# Fitting a helical minibinder to a Ferrimonas PilZ protein

How do you cover a long, greasy helical surface without stranding the charged and polar groups scattered through it? That was the problem posed by this site on the type IV pilus assembly protein PilZ from Ferrimonas, where leucines and valines lie among lysines, glutamates and glutamines.

Target sequence: MSETDPGLFSVESDFEALLDPIDEAQLWLSESALTDAMPKAFALMAQVTDLESHCLPLLKGLEKHAKALAEYLSLQSQKIDLVLQQQLAQDPNAHYRARGLRFGGSGVTLQVDRPLAVGQALALRLFLPHAQVAVFAHGEVSQVSANDQGQQIEVAFTAIRESDQDRLVRASLQIQQRLLRERAERRRAGEL

Starting two-helix binder: MRQRRRLEELLESLRELRRELIEEEREVSPDDPDIKEAIRAFIELIEKDEELIEELLEEIEKS

A model of the two together, with the target as the first chain:
Amino acid sequence: MSETDPGLFSVESDFEALLDPIDEAQLWLSESALTDAMPKAFALMAQVTDLESHCLPLLKGLEKHAKALAEYLSLQSQKIDLVLQQQLAQDPNAHYRARGLRFGGSGVTLQVDRPLAVGQALALRLFLPHAQVAVFAHGEVSQVSANDQGQQIEVAFTAIRESDQDRLVRASLQIQQRLLRERAERRRAGEL
Amino acid sequence: MRQRRRLEELLESLRELRRELIEEEREVSPDDPDIKEAIRAFIELIEKDEELIEELLEEIEKS
């Protein structure tokens, strides 16, 4: 593995993305400006996630509340899907829907079915079920490769909340660790 | 619409969980302020999640 910087690292993972072309002037926003620009659902999601970061450690080790915590976490899986479906229903003609192929703290790799050019400025609504998060960011197409399904694009984040970027980094490393463990198990079992 | 129904069911599940935690908070001994604080933080988290679901429902009503 030639990557040594966790911020440049990405991992293979299935997710969904909604893309909206934006003005180049909107690429490099402060965190407060990005928060003002994001859809209200994503601003609320960010607040939920910030509260989770402070709340869940307080509840760990309280057996009396393990059932309530488990119930809360089970509802979060449904929430990500429902946010995606609501966003799609609002304006299906205004959004590029893209299949996520890879993600990390610095950006994403997506499969799109319409041409996009290097340098295209995008608003990104990311729905990552394996990380149980939804993230809003602005980014710029940094690379395009054509294929039989359309184009595979790399999008580099130009504005993302620091806590959201940190969350993507942690999630990508956790997925990578799981993949490495699965590979090692296959080698011990003799699978090809 | 099935989306709206699923959101309403999720919202009701969150509300039930919040009501359970409110009841539990009342039963915490005054000698256990750390537990009471943790439950209050959990209630606040669930209330924010309810606010998110309410916004999604409101946006569906507008469209």
């Amino acid at each position: 593995m030639s990557e040594t910087d966790p911020g440049l690292f990405s991992v293979e993972s299935d997710f969904e993305a909604l893309l909206d072309p934006i003005d180049e002037a909107q690429l490099w926003l402060s965190e407060s400006a990005l928060t003002d620009a994001m859809p209200k659902a994503f601003a609320l999601m960010a607040q939920v996630t910030d509260l989770e970061s402070h709340c869940l450690p307080l509840l760990k080790g309280l057996e009396k509340h393990a059932k309530a915590l488990a119930e809360y976490l089970s509802l979060q899986s449904q929430k990500i899907d429902l946010v995606l479906q609501q966003q799609l229903a609002q304006d299906p003609n205004a959004h590029y829907r893209a299949r996520g192929l890879r993600f990390g703290g610095s950006g994403v790799t997506l499969q799109v079915d319409r041409p996009l050019a290097v340098g295209q400025a995008l608003a990104l609504r990311l729905f990552l079920p394996h990380a149980q998060v939804a993230v809003f960011a602005h980014g710029e197409v940094s690379q395009v490769s054509a294929n039989d399904q359309g184009q595979q694009i790399e999008v580099a984040f130009t504005a993302i909340r620091e806590s959201d970027q940190d969350r993507l980094v942690r999630a990508s490393l956790q997925i990578q660790q799981r993949l490495l463990r699965e590979r090692a198990e296959r080698r011990r079992a003799g699978e090809l | 619409m099935r989306q709206r129904r699923r959101l309403e069911e999720l919202l009701e599940s969150l509300r039930e969980l919040r009501r359970e935690l409110i009841e539990e908070e009342r039963e915490v001994s005054p000698d256990d302020p750390d537990i009471k604080e943790a439950i209050r933080a959990f209630i606040e988290l669930i209330e924010k999640d309810e606010e998110l679901i309410e916004e999604l429902l409101e946006e569906i009503e507008k469209s």

All structures here were modeled, and every binding outcome is a prediction drawn from them rather than a measurement. Each variant mutated the current lead, the best binder up to that point, and was compared with it.

## 1. p.Leu45Phe

Our model estimated that p.Leu45Phe greatly diminished binding. On binder helix 2, Leu45 had nestled among target Val48, Leu51, Glu52, Cys55 and Tyr72. The variant could not be placed reliably, perhaps because a rigid ring was too bulky for that space.

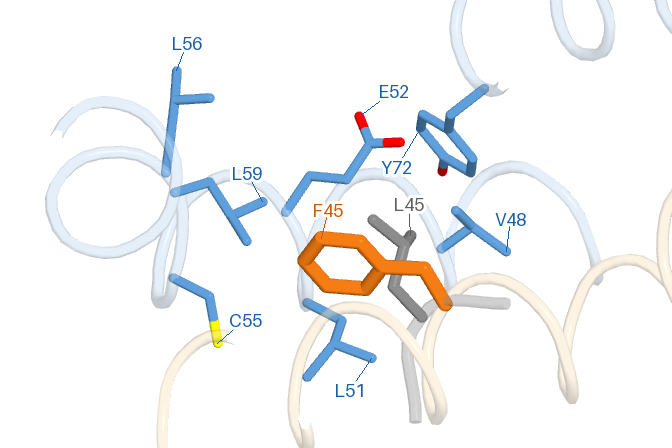
Close-up of p.Leu45Phe, with the old side chain gray, the new one orange, and target residues including Val48, Cys55 and Tyr72 blue. Only one of the repeated predictions is pictured each time, with dashes for its possible hydrogen bonds; the discussion ignores those that don't recur across predictions.

## 2. p.Arg6Pro + p.Leu56Val

With p.Arg6Pro + p.Leu56Val, predicted binding was far looser, and no dependable pose emerged. Binder Arg6 had formed a salt bridge with target Asp81, while binder Leu56 had touched target Val83 and Gln86. Proline disrupts helices and valine has less reach than leucine, so either could have been responsible.

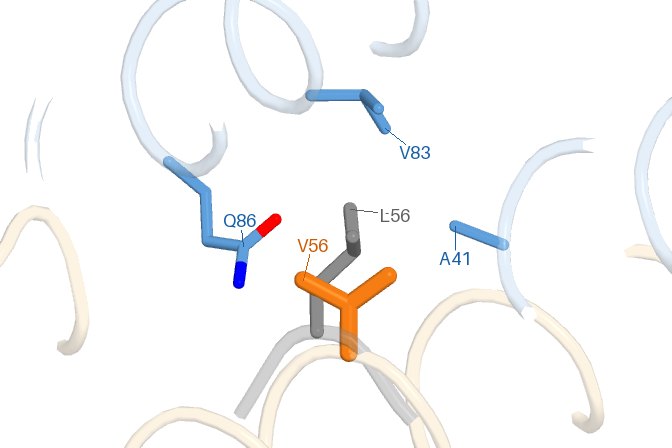
Mutation p.Leu56Val beside target Ala41, Val83 and Gln86.

## 3. p.Arg6Gln + p.Ser13Arg

The model suggested that p.Arg6Gln + p.Ser13Arg raised affinity, and the variant became the current lead. On binder helix 1, Gln6 gave up the bridge to target Asp81 but stayed against Leu82. Binder Arg13 kept serine's contact with target Leu75 and added a salt bridge to Glu71. That new pairing plausibly helped, though neither mutation was tested alone.

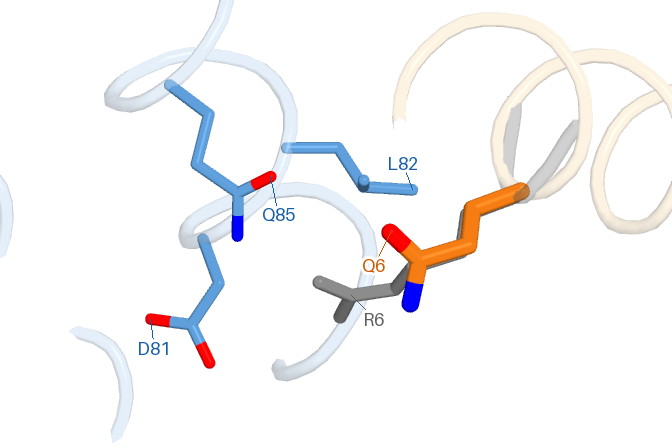
Mutation p.Arg6Gln beside target Asp81, Leu82 and Gln85.

## 4. p.Phe42Trp

Our model estimated that p.Phe42Trp sharply weakened binding. On binder helix 2, Phe42 had contacted target Cys55, Leu59, Ala68, Leu69 and Tyr72, and tryptophan kept all but Cys55. Binder Leu45 also lost target Tyr72, and binder Lys48 lost its hydrogen bond to target Gln47, suggesting that the larger ring disturbed its neighbors in this lead.

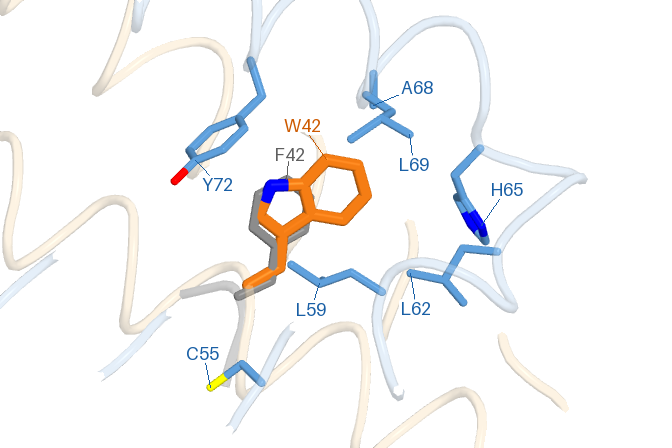
Mutation p.Phe42Trp among target Cys55, Leu59, Leu69 and Tyr72.

## 5. p.Leu14Met

For p.Leu14Met, the prediction was a much looser binder. Both side chains reached from helix 1 to target Leu75, although binder Ile53 lost touch with target Lys79. These small changes did not explain so large a drop.

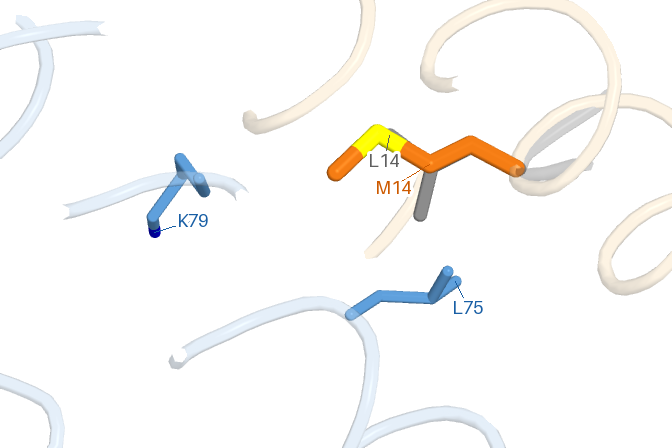
Mutation p.Leu14Met near target Leu75 and Lys79.

## 6. p.Arg13Thr + p.Leu45Phe

The model suggested that p.Arg13Thr + p.Leu45Phe left affinity far lower, with no trustworthy bound arrangement. Threonine lacks the charge and length that had paired binder Arg13 with target Glu71. Phenylalanine at binder position 45 had already been damaging alone, so it may have sufficed here.

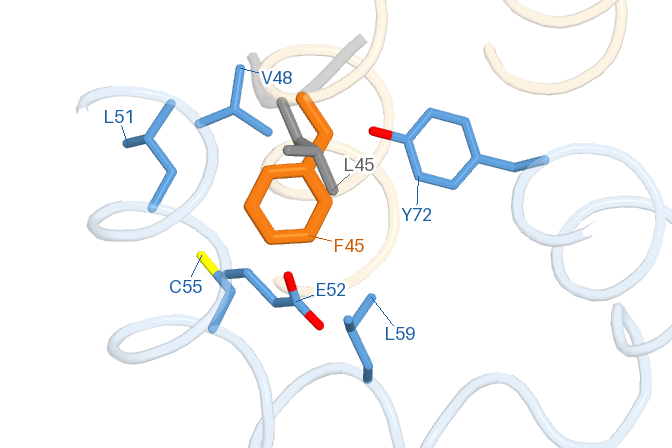
Mutation p.Leu45Phe among target Val48, Leu51, Cys55 and Tyr72.

## 7. p.Asp49Leu + p.Glu59Lys

Our model estimated that p.Asp49Leu + p.Glu59Lys, both on helix 2, severely diminished binding, and the pose was uncertain. Binder Asp49 had hydrogen-bonded to target Gln76 and paired with Lys79, whereas binder Glu59 had only grazed target Gln86 and Gln90. Leucine may have crowded a polar spot, but the charge reversal could also have mattered.

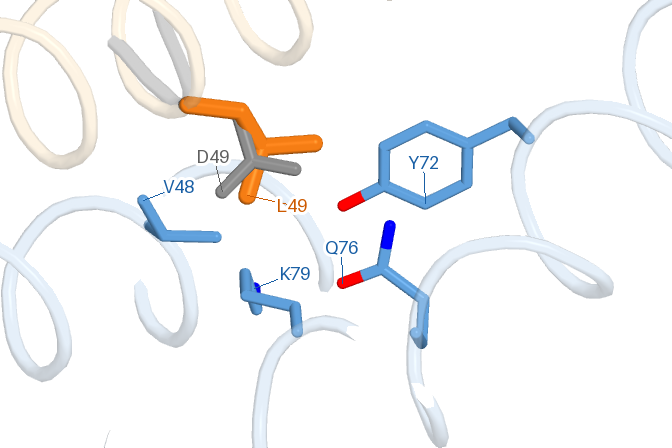
Mutation p.Asp49Leu, overlaid on the earlier design's pose, with target Val48, Tyr72, Gln76 and Lys79.

## 8. p.Gln3Tyr + p.Phe42Leu

With p.Gln3Tyr + p.Phe42Leu, computed binding was looser than the current lead's. Near the binder's N-terminus, Tyr3 gained contact with target Ala89 but lost a hydrogen bond to the Gln85 backbone. Binder Leu42 no longer reached target Cys55 or Leu69. An underfilled pocket was one plausible cause, though the two effects could not be separated.

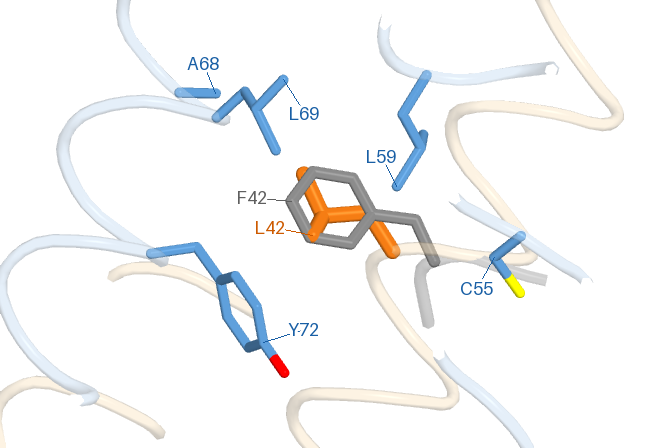
Mutation p.Phe42Leu among target Cys55, Leu59, Leu69 and Tyr72.

## 9. p.Leu7Tyr

The model suggested that p.Leu7Tyr increased affinity, and it was carried forward. On binder helix 1, Leu7 had simply rested on target Leu82. Tyrosine preserved that contact, reached target Gln86, and hydrogen-bonded to both Gln86 and the Leu82 backbone. A ring tipped with a hydroxyl apparently suited this boundary between greasy and polar surface.

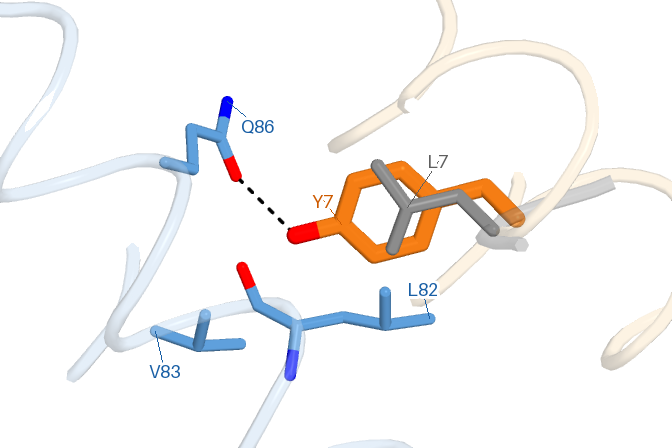
Mutation p.Leu7Tyr beside target Leu82, Val83 and Gln86.

## 10. p.Phe42Trp

Our model estimated that p.Phe42Trp left binding essentially unchanged this time, so it was not kept. Both rings touched target Leu59, Ala68, Leu69 and Tyr72. This lead's Phe42 already lacked contact with target Cys55, and no neighboring contacts were lost, which may explain why tryptophan was now tolerated.

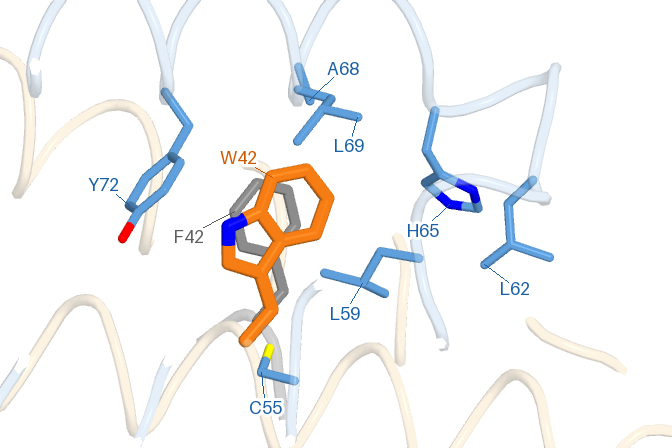
Mutation p.Phe42Trp with target Leu59, Ala68, Leu69 and Tyr72.

## 11. p.Gln3Thr

For p.Gln3Thr, predicted binding was on par with the current lead, which stayed in place. Binder Gln3 had leaned on target Gln86, while threonine found no lasting partner. That terminal contact seemed to be worth little.

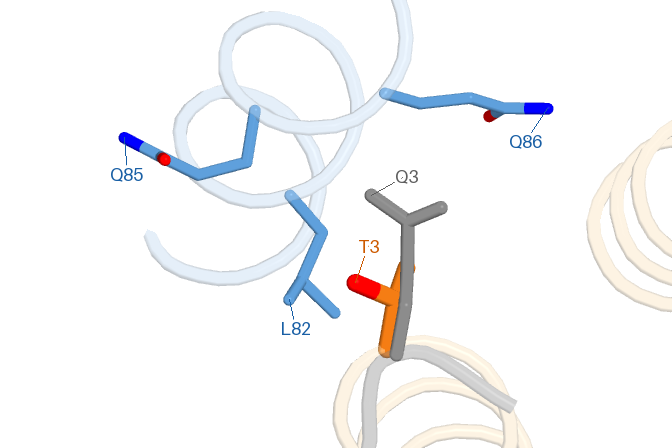
Mutation p.Gln3Thr near target Leu82, Gln85 and Gln86.

## 12. p.Asp49Thr + p.Glu55Tyr

The model suggested that p.Asp49Thr + p.Glu55Tyr left affinity higher, making this the current lead. Binder Thr49 surrendered aspartate's hydrogen bond and salt bridge and only brushed the target. Further along helix 2, Glu55 had touched just target Leu44, whereas tyrosine spread across Lys40, Ala41 and Leu44. Broader packing may have outweighed the lost polar bonds, or threonine may have been cheaper to shield from water.

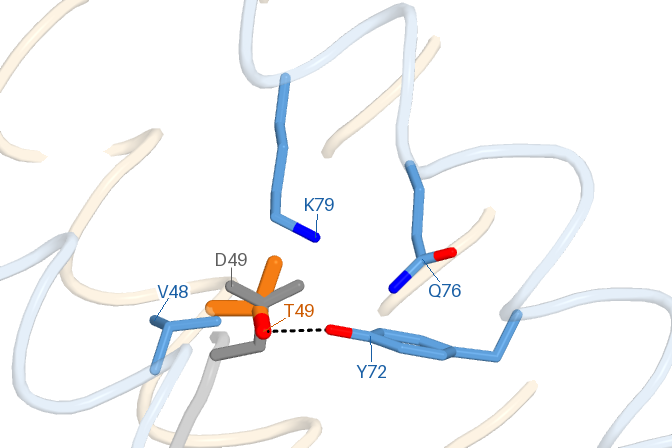
Mutation p.Asp49Thr with target Val48, Tyr72, Gln76 and Lys79.

## 13. p.Gln3Arg + p.Glu16Arg

Our model estimated that p.Gln3Arg + p.Glu16Arg made little difference to binding, and neither was retained. Neither helix 1 position had held a steady contact. Afterward, binder Arg3 skimmed target Gln85, binder Arg16 remained unengaged, and binder Arg13 lost its bridge to target Glu71 without evident net cost.

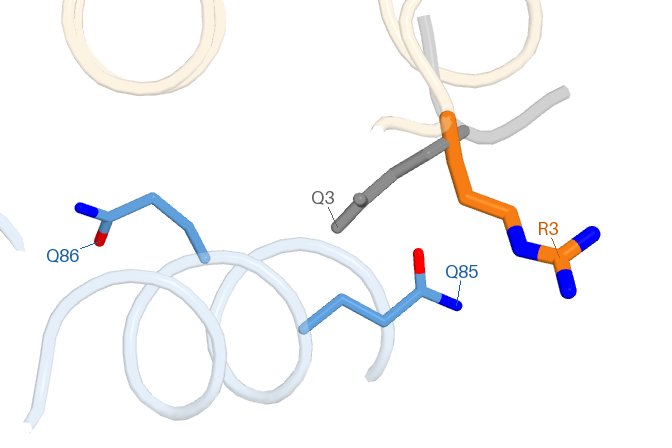
Mutation p.Gln3Arg near target Gln85 and Gln86.

## 14. p.Phe42Asp

With p.Phe42Asp, the binder was predicted to be looser. Phenylalanine in this lead had contacted target Cys55, Leu59, Ala68, Leu69 and Tyr72, while aspartate made only glancing contacts. A short, charged side chain probably left this hydrophobic patch poorly covered.

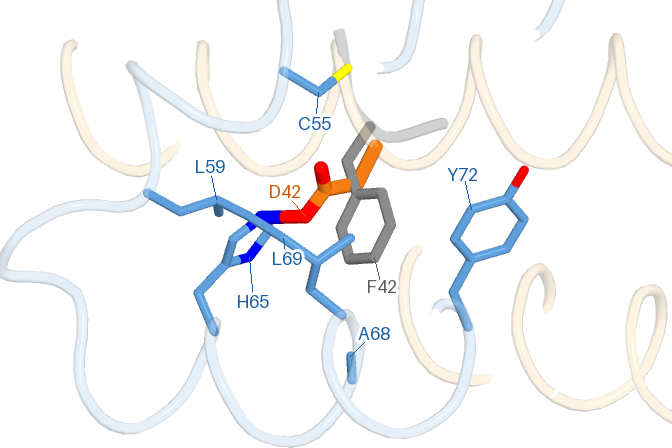
Mutation p.Phe42Asp among target Cys55, Leu59, Leu69 and Tyr72.

## 15. p.Leu10Tyr + p.Glu16Arg

The model suggested that p.Leu10Tyr + p.Glu16Arg left affinity about where it was, so the current lead stood. On binder helix 1, Tyr10 kept leucine's contacts with target Leu75, Gln78, Lys79 and Leu82 and added a hydrogen bond to the Leu75 backbone. Binder Arg16 paired with target Glu71, while binder Ile46 lost target Tyr72. The new polar bonds may only have repaid the cost of displacing water.

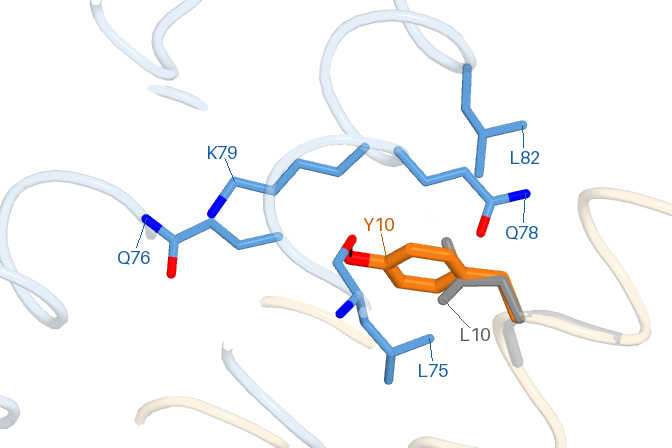
Mutation p.Leu10Tyr beside target Leu75, Gln78, Lys79 and Leu82.

## What this target wants

The best design was variant 12, carrying p.Arg6Gln + p.Leu7Tyr + p.Ser13Arg + p.Asp49Thr + p.Glu55Tyr. Its predicted binding was far better than the starting binder's, with a confidently modeled interface.

Final sequence: MRQRRQYEELLERLRELRRELIEEEREVSPDDPDIKEAIRAFIELIEKTEELIEYLLEEIEKS

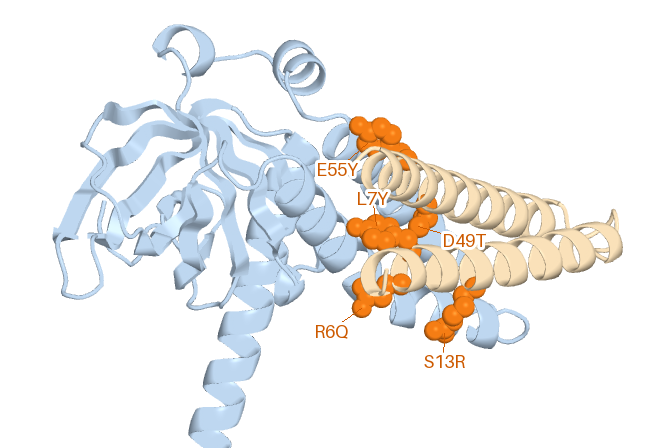
The final complex, with the target pale blue, the binder pale orange, and side chains changed from the start as orange spheres.

The predictions favored a closely fitted hydrophobic core built on binder Leu10, Leu14, Phe42, Leu45, Leu52 and Leu56. Leucine was preferred at 14 and 45, and phenylalanine was never bettered at 42, where tolerance of tryptophan depended on the background. Around that core, they favored binder Tyr7 reaching the target backbone and, as pairs, Gln6 with Arg13 and Thr49 with Tyr55. Position 3 offered little.

They argued against Phe45, Met14 and Asp42 in the binder and, less conclusively because these came in pairs, Pro6 with Val56, Leu49 with Lys59, and Tyr3 with Leu42. Extra polar bonds did not guarantee a predicted gain. The favored approach was to preserve the core and extend its edges with side chains that combine packing surface with a polar tip.